Target, a CHRD domain-containing protein from Oxalobacteraceae: MTGCGMMEKVGLGGSKPTTTTLSGANEVPAVTTKASGKSTITVADDRTVSGSVIIDDMVATAAHIHRGASGQNGPVMIPLSKTSDKVFSVPANTRLTDAQYADYKAGNLYVNVHSTAHPAGEIRVQLKP

Starting minibinder: SETLIEKLKKKLEKIGKKIAKEKGLKFVPVPTEETKEYVIFPINFRKEIDGVNEFESINIKVKKKDLEKLLKQ

Predicted complex (target, then binder):
């Protein structure tokens, strides 16, 4: 365990950190934007999916988990629910199918956040297996 | 007035809602997406089994030059 005492974050468990950053640079094609986001989306070994995306500096129309490798675009897989002004969450009791879980393990799922100006997405990050 | 993309979206959503009703699934509305050459119409469903939700999607990808042909069908 990384011994970050004060920076090891007293009370912080994190044997599997799942926080990632969404940016326009990860979109395909890349989007120039000041918007950003953070994802806590987690896929468990039983294929359950949970967590949220928190956005900053944008007005979002939707957020989704998509199927697609880095550098590629793909279909919407799971629409996220808006749970507060800046938060989109995985719907309760969500599980991937076996095929979707295989895509997750291959690094071929991403989450992004859409806006009126960017209907295909403004900020994006791949889900890390 | 309504764009070609909006007209086709309404038509595809009506079909998706009919499929969802017939199969006992929930239709999940999802915005259209555009790329340089294509418009993508996502058709999404939620299936609930014993309190657990799984999602399915169909992406209908249409070249922008073909939108008018599809609406005449």
């Amino acid at each position: 365990m990384t011994g970050c005492g004060m920076m090891e974050k007293v009370g912080l468990g994190g044997s599997k950190p799942t926080t990632t950053t969404l940016s326009g640079a990860n979109e395909v094609p890349a989007v120039t934007t000041k918007a950003s986001g953070k994802s806590t989306i987690t896929v468990a070994d039983d294929r359950t999916v949970s967590g949220s995306v928190i956005i900053d500096d944008m007005v979002a129309t939707a957020a989704h988990i998509h199927r697609g490798a880095s550098g590629q675009n793909g279909p919407v897989m799971i629409p996220l629910s808006k749970t507060s002004d800046k938060v989109f969450s995985v719907p309760a009791n969500t599980r991937l199918t076996d095929a979707q879980y295989a895509d997750y393990k291959a690094g071929n799922l991403y989450v992004n956040v859409h806006s009126t100006a960017h209907p295909a997405g403004e900020i994006r990050v791949q889900l890390k297996p | 007035s309504e764009t070609l993309i909006e007209k086709l979206k309404k038509k595809l959503e009506k079909i998706g809602k009919k499929i969802a009703k017939e199969k006992g699934l929930k239709f999940v509305p999802v915005p259209t997406e555009e790329t340089k050459e294509y418009v993508i119409f996502p058709i999404n469903f939620r299936k609930e089994i014993d309190g657990v939700n799984e999602f399915e999607s169909i992406n209908i990808k249409v070249k922008k030059k073909d939108l008018e042909k599809l609406l005449k069908q």

The site spans target H64, H114, P75–P79, P91–T97 and Q100. The binder's second strand pairs with the backbone at target N93 and R95, while its first strand and a preceding loop lie around target V76. All structures and outcomes come from computational prediction, not measurement. Edits always name binder residues, and each design is compared with the parent, the best design so far.

## Design 1

N44Y+N53Q replaces asparagines that hydrogen-bond to the backbone of target V76 and A92, respectively. Relative to the parent, it sharply lowers predicted affinity. No reliable pose emerges, so the cause is unclear.

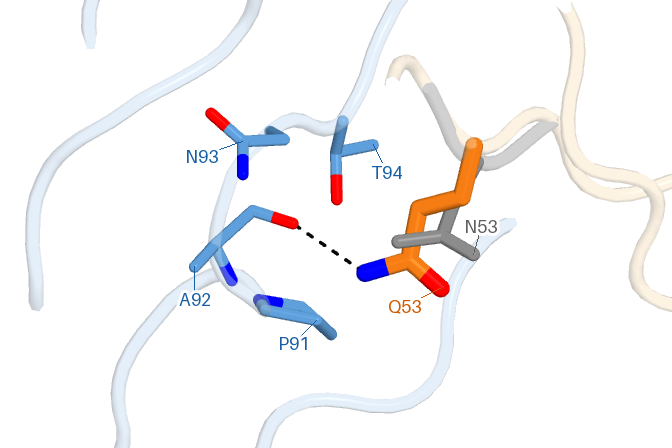
N53Q near target P91–T94, with the old side chain gray, the new one orange and target residues blue. Throughout, dashed lines are the polar contacts of just the one model drawn; the discussion ignores those that don't recur across predictions.

## Design 2

N53D+N59W alters the A92 contact and a residue resting on target P75. As a result, computed affinity decreases steeply. The binding mode is uncertain; aspartate cannot donate asparagine's hydrogen bond, but the bulky tryptophan could also be responsible.

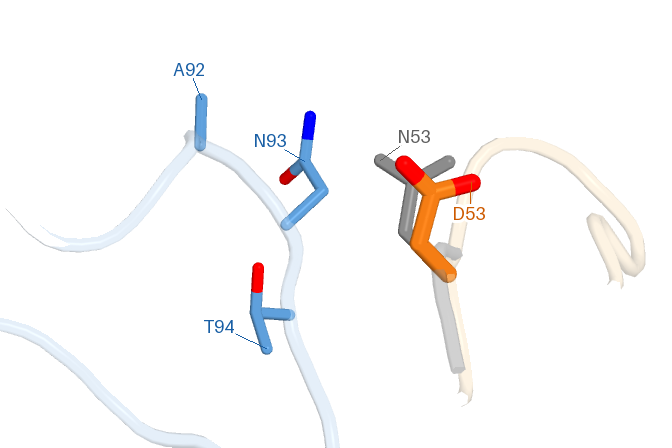
N53D beside target A92, N93 and T94.

## Design 3

G51R+E54A changes a loop glycine grazing target N93 and a glutamate that salt-bridges target R95 and packs against T97. The pair pushes modelled binding downward. The model cannot place the binder confidently, though trading negative for positive charge near R95 is plausibly unfavorable.

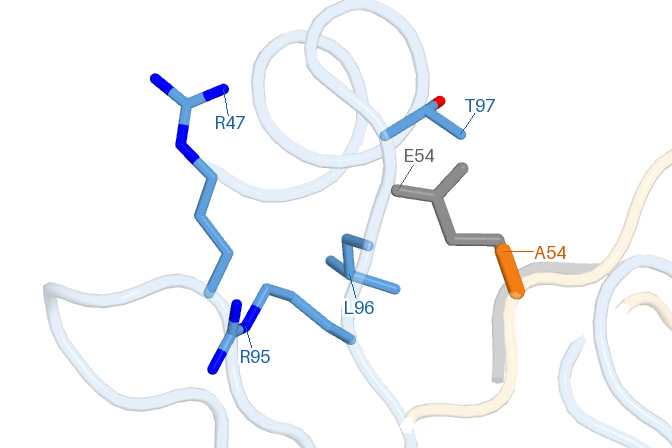
E54A with target R47 and R95–T97.

## Design 4

E33Q+G51L neutralizes a loop glutamate lying against target H114 and enlarges the glycine near N93. The change seems to hurt predicted binding considerably. Without a dependable pose, contacts offer no explanation.

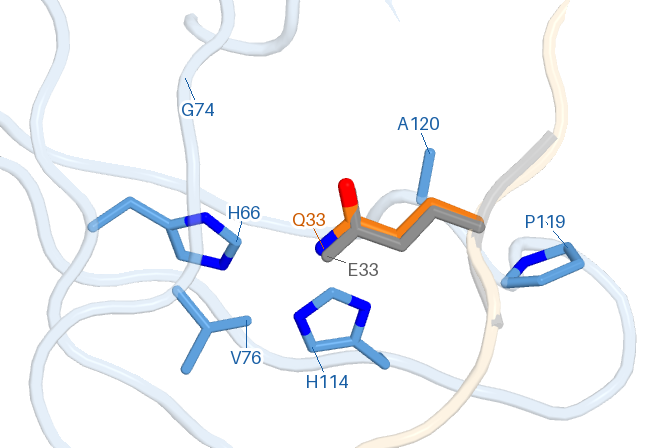
E33Q, overlaid on the parent's pose, near target H66, H114, P119 and A120.

## Design 5

E33D+E54N shortens the glutamates contacting target H114 and R95. Against the parent, this lowers predicted affinity. Binder D33 only brushes target H66, G74 and A120, while N54 bonds to the R95 backbone in place of the salt bridge. Lost reach, lost charge or both may matter.

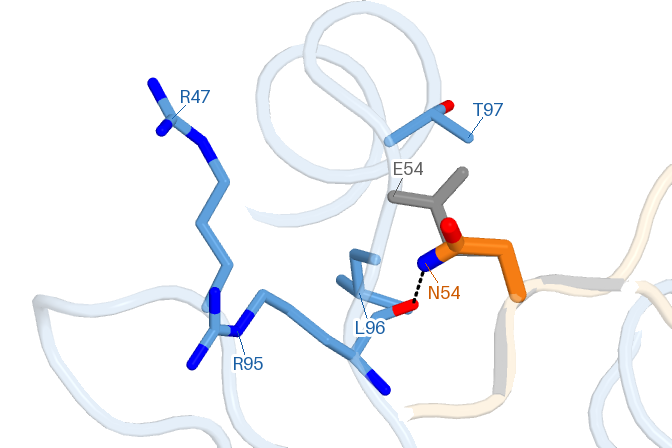
E54N with target R47 and R95–T97.

## Design 6

V30Q+N59H replaces a loop valine packed against target H64 and V76, and the asparagine on P75. Computed affinity holds. Binder Q30 hydrogen-bonds to H64 and H59 still rests on P75, so the new bond may simply offset lost packing.

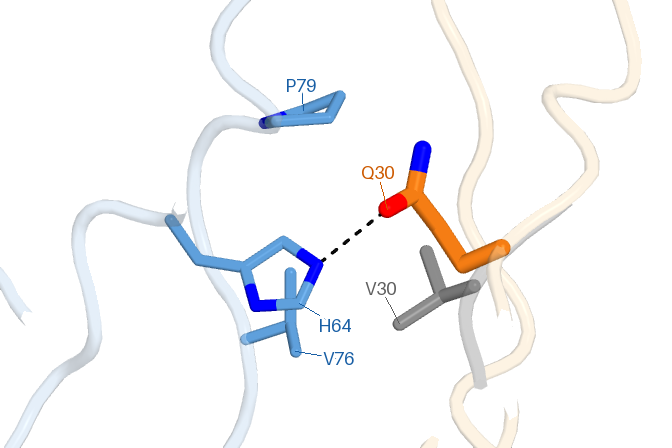
V30Q near target H64, V76 and P79.

## Design 7

N44M+S57F removes both side chains that hydrogen-bond to the target V76 backbone. This moves modelled binding downward. The pose is unresolved; phenylalanine may be too large for the serine's place, but its effect is not isolated.

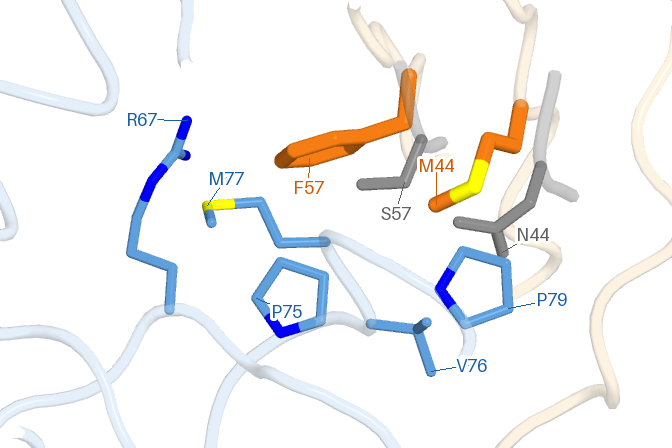
N44M+S57F around target P75–M77 and P79.

## Design 8

N53E+N59I again changes the residues contacting target A92 and P75. The change appears to hurt predicted binding. No trustworthy pose results, although weaker predictions with glutamine, aspartate and glutamate alike suggest that position 53 suits asparagine.

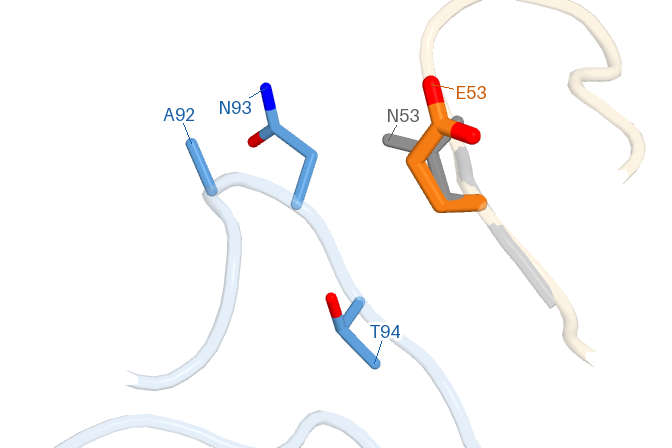
N53E beside target A92, N93 and T94.

## Design 9

E34I+N44L replaces a loop glutamate grazing target A120 and the first-strand asparagine bonded to V76. With the parent as baseline, it greatly raises predicted affinity and becomes the new parent.

Binder L44 packs on target P79, and I34 lightly touches P119 and A120. Binder E54 also gains a salt bridge to target R47 and packs against R95. Nonpolar side chains plausibly suit these proline surfaces, although neither edit can be credited alone. Tyrosine and methionine at 44 fared poorly with other partners, so hydrophobicity is no guarantee.

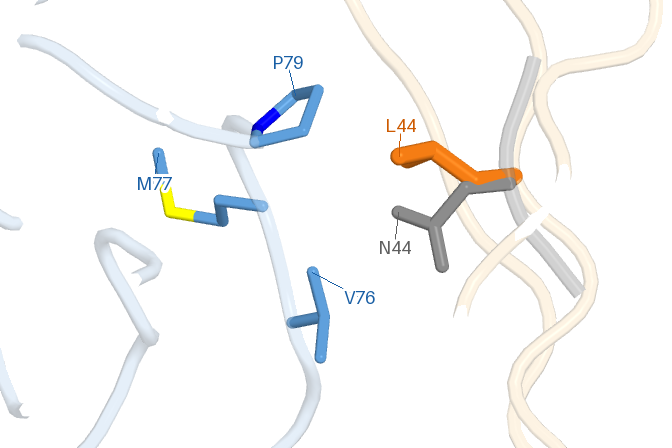
N44L with target V76, M77 and P79.

## Design 10

V30Y+F55Y changes the valine on target V76 and a phenylalanine that packs against target I78, P79 and T94, its backbone bonded to Q100. Computed affinity decreases sharply as a result. Binder Y55 keeps those contacts, while Y30 hydrogen-bonds to target H64 and packs on H64, V76 and P79. Added contacts do not explain the loss, though the large ring at 30 may fit awkwardly.

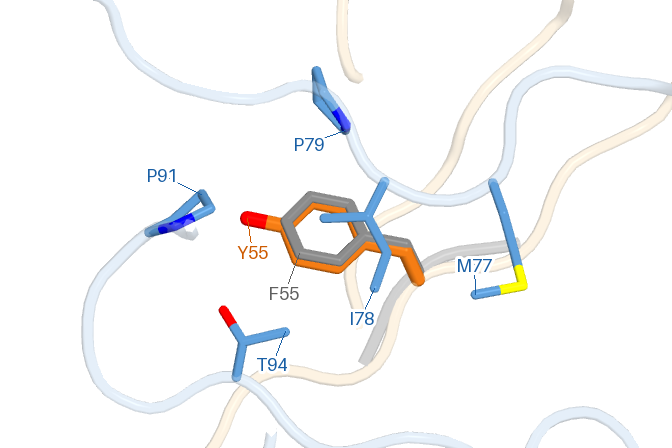
F55Y among target M77–P79, P91 and T94.

## Design 11

E33D+N53D alters the glutamate on target H114 and the asparagine whose backbone pairs with N93 and R95. The pair drives modelled binding far downward. The pairing survives, but binder D33 leaves H114 and barely reaches A120. Binder V30 loses target V76 as binder P31 meets H64, suggesting that the loop shifts. The new charge at 53 may also contribute.

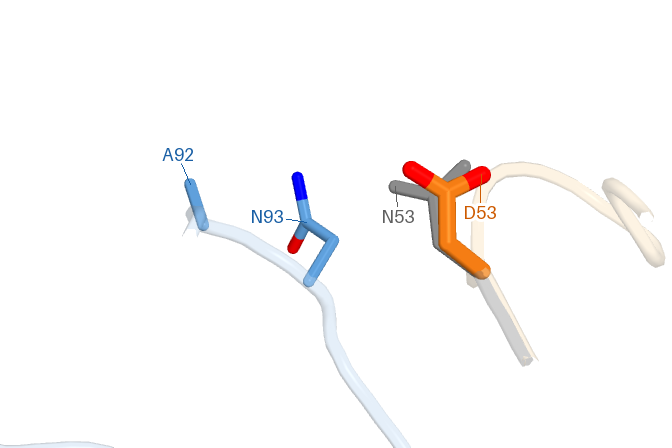
N53D beside target A92 and N93.

## Design 12

G51E+F55W enlarges the glycine near target N93 and the ring on I78, P79 and T94. The change seems to weaken predicted binding. Binder E51 still only skims N93, while W55 trades T94 for P91. The larger ring may fit less well, or the loop may need glycine's flexibility.

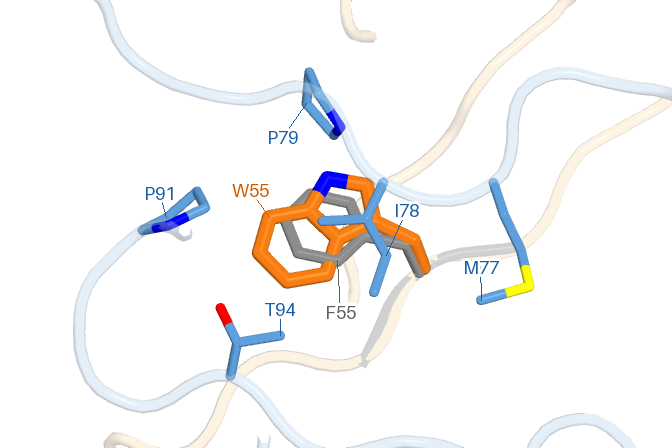
F55W among target M77–P79, P91 and T94.

## Design 13

P42Y+G51H replaces a first-strand proline packed on target V76, along with the glycine near N93. Compared with the parent, it lowers predicted affinity. Binder Y42 touches both P75 and V76, and H51 remains peripheral. The contacts reveal no cause, but losing proline or glycine could disturb the binder's backbone shape.

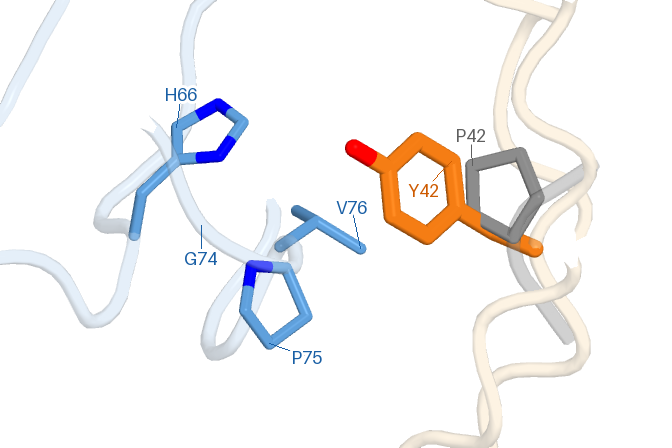
P42Y near target H66 and G74–V76.

## Design 14

F55Y+N59E changes the ring on target I78, P79 and T94 and the asparagine on P75. Computed affinity increases, and this design becomes the parent. Both positions keep their contacts, and binder E33 gains packing on target A120. The source of the gain is unclear, but tolerance of Y55 here suggests that V30Y was the liability in design 10.

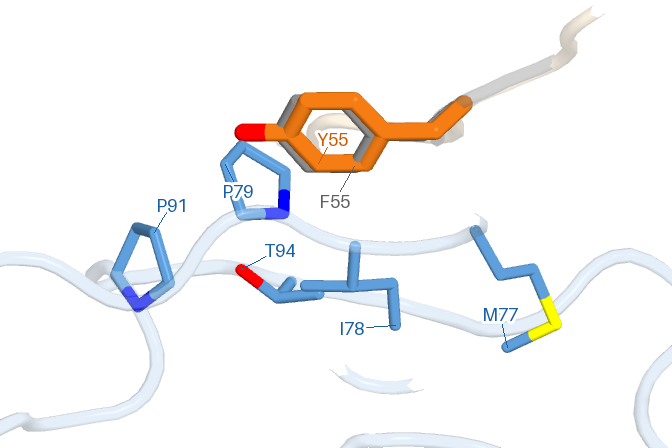
F55Y among target M77–P79, P91 and T94.

## Design 15

I49V+V52L trims an isoleucine with no stable target contact and lengthens a valine packed on target R95. Modelled binding is essentially unmoved. Binder V49 grazes R95 and L52 extends to N93, while E33 loses A120. These small changes may cancel.

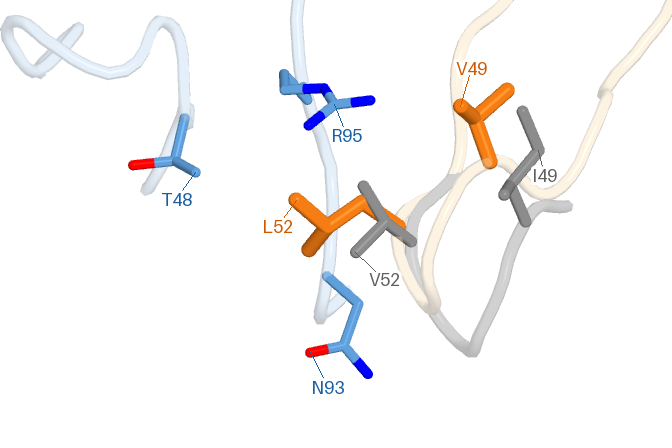
I49V+V52L near target T48, N93 and R95.

## Design 16

V30Q+V52L replaces the valines on target V76 and R95. The change seems to do little to predicted binding. Binder Q30 bonds to H64, L52 adds N93 and L44 picks up V76, while E33 again loses A120. Both edits appear tolerated, without a net benefit.

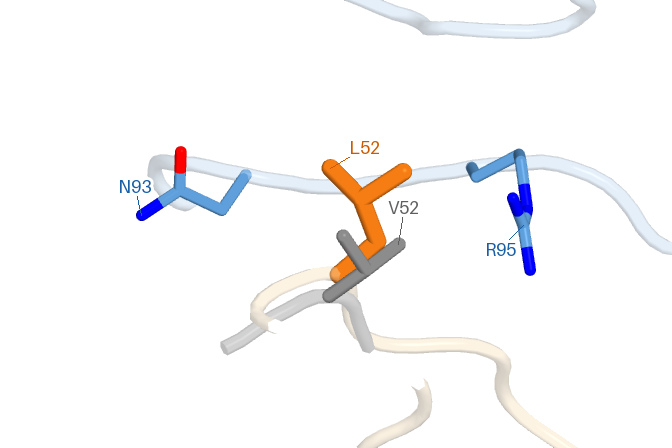
V52L with target N93 and R95.

## Final design and target preferences

The best design overall is design 14: SETLIEKLKKKLEKIGKKIAKEKGLKFVPVPTEITKEYVIFPILFRKEIDGVNEYESIEIKVKKKDLEKLLKQ

It carries E34I+N44L+F55Y+N59E, has a confidently modelled interface and is predicted to bind far better than the starting design.

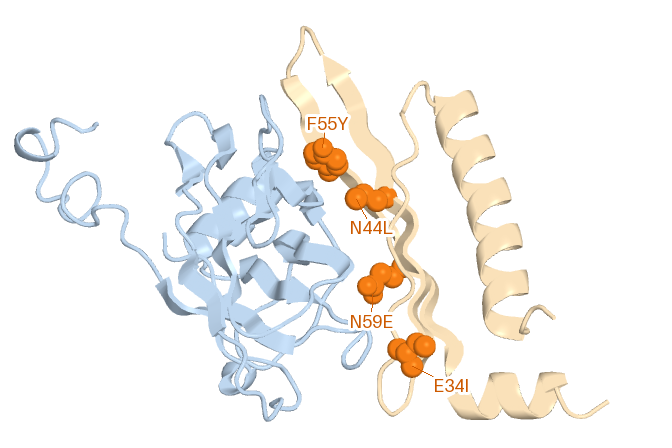
The final complex, with the target pale blue, the binder pale orange and changed side chains as orange spheres.

The predictions favor a binder whose second strand pairs with target N93 and R95 through N53, with E54 bridging target R47 and R95. Beside these, phenylalanine or tyrosine at 55 covers target I78, P79 and T94, and the small S57 bonds to the V76 backbone. The best design sets nonpolar side chains against target prolines, L44 on P79 and I34 on P119, while binder P42 rests on V76 and E33 reaches H114.

There is apparent latitude at binder 30 (valine or glutamine), 52 (valine or leucine) and 59 (asparagine, histidine or glutamate, the last in the best design). The predictions disfavor replacing binder E33, G51, N53 or E54, placing large rings at 30, 42, 44 or 57, and using tryptophan at 55 or 59. Because every edit was tested with a partner, these preferences remain inferences.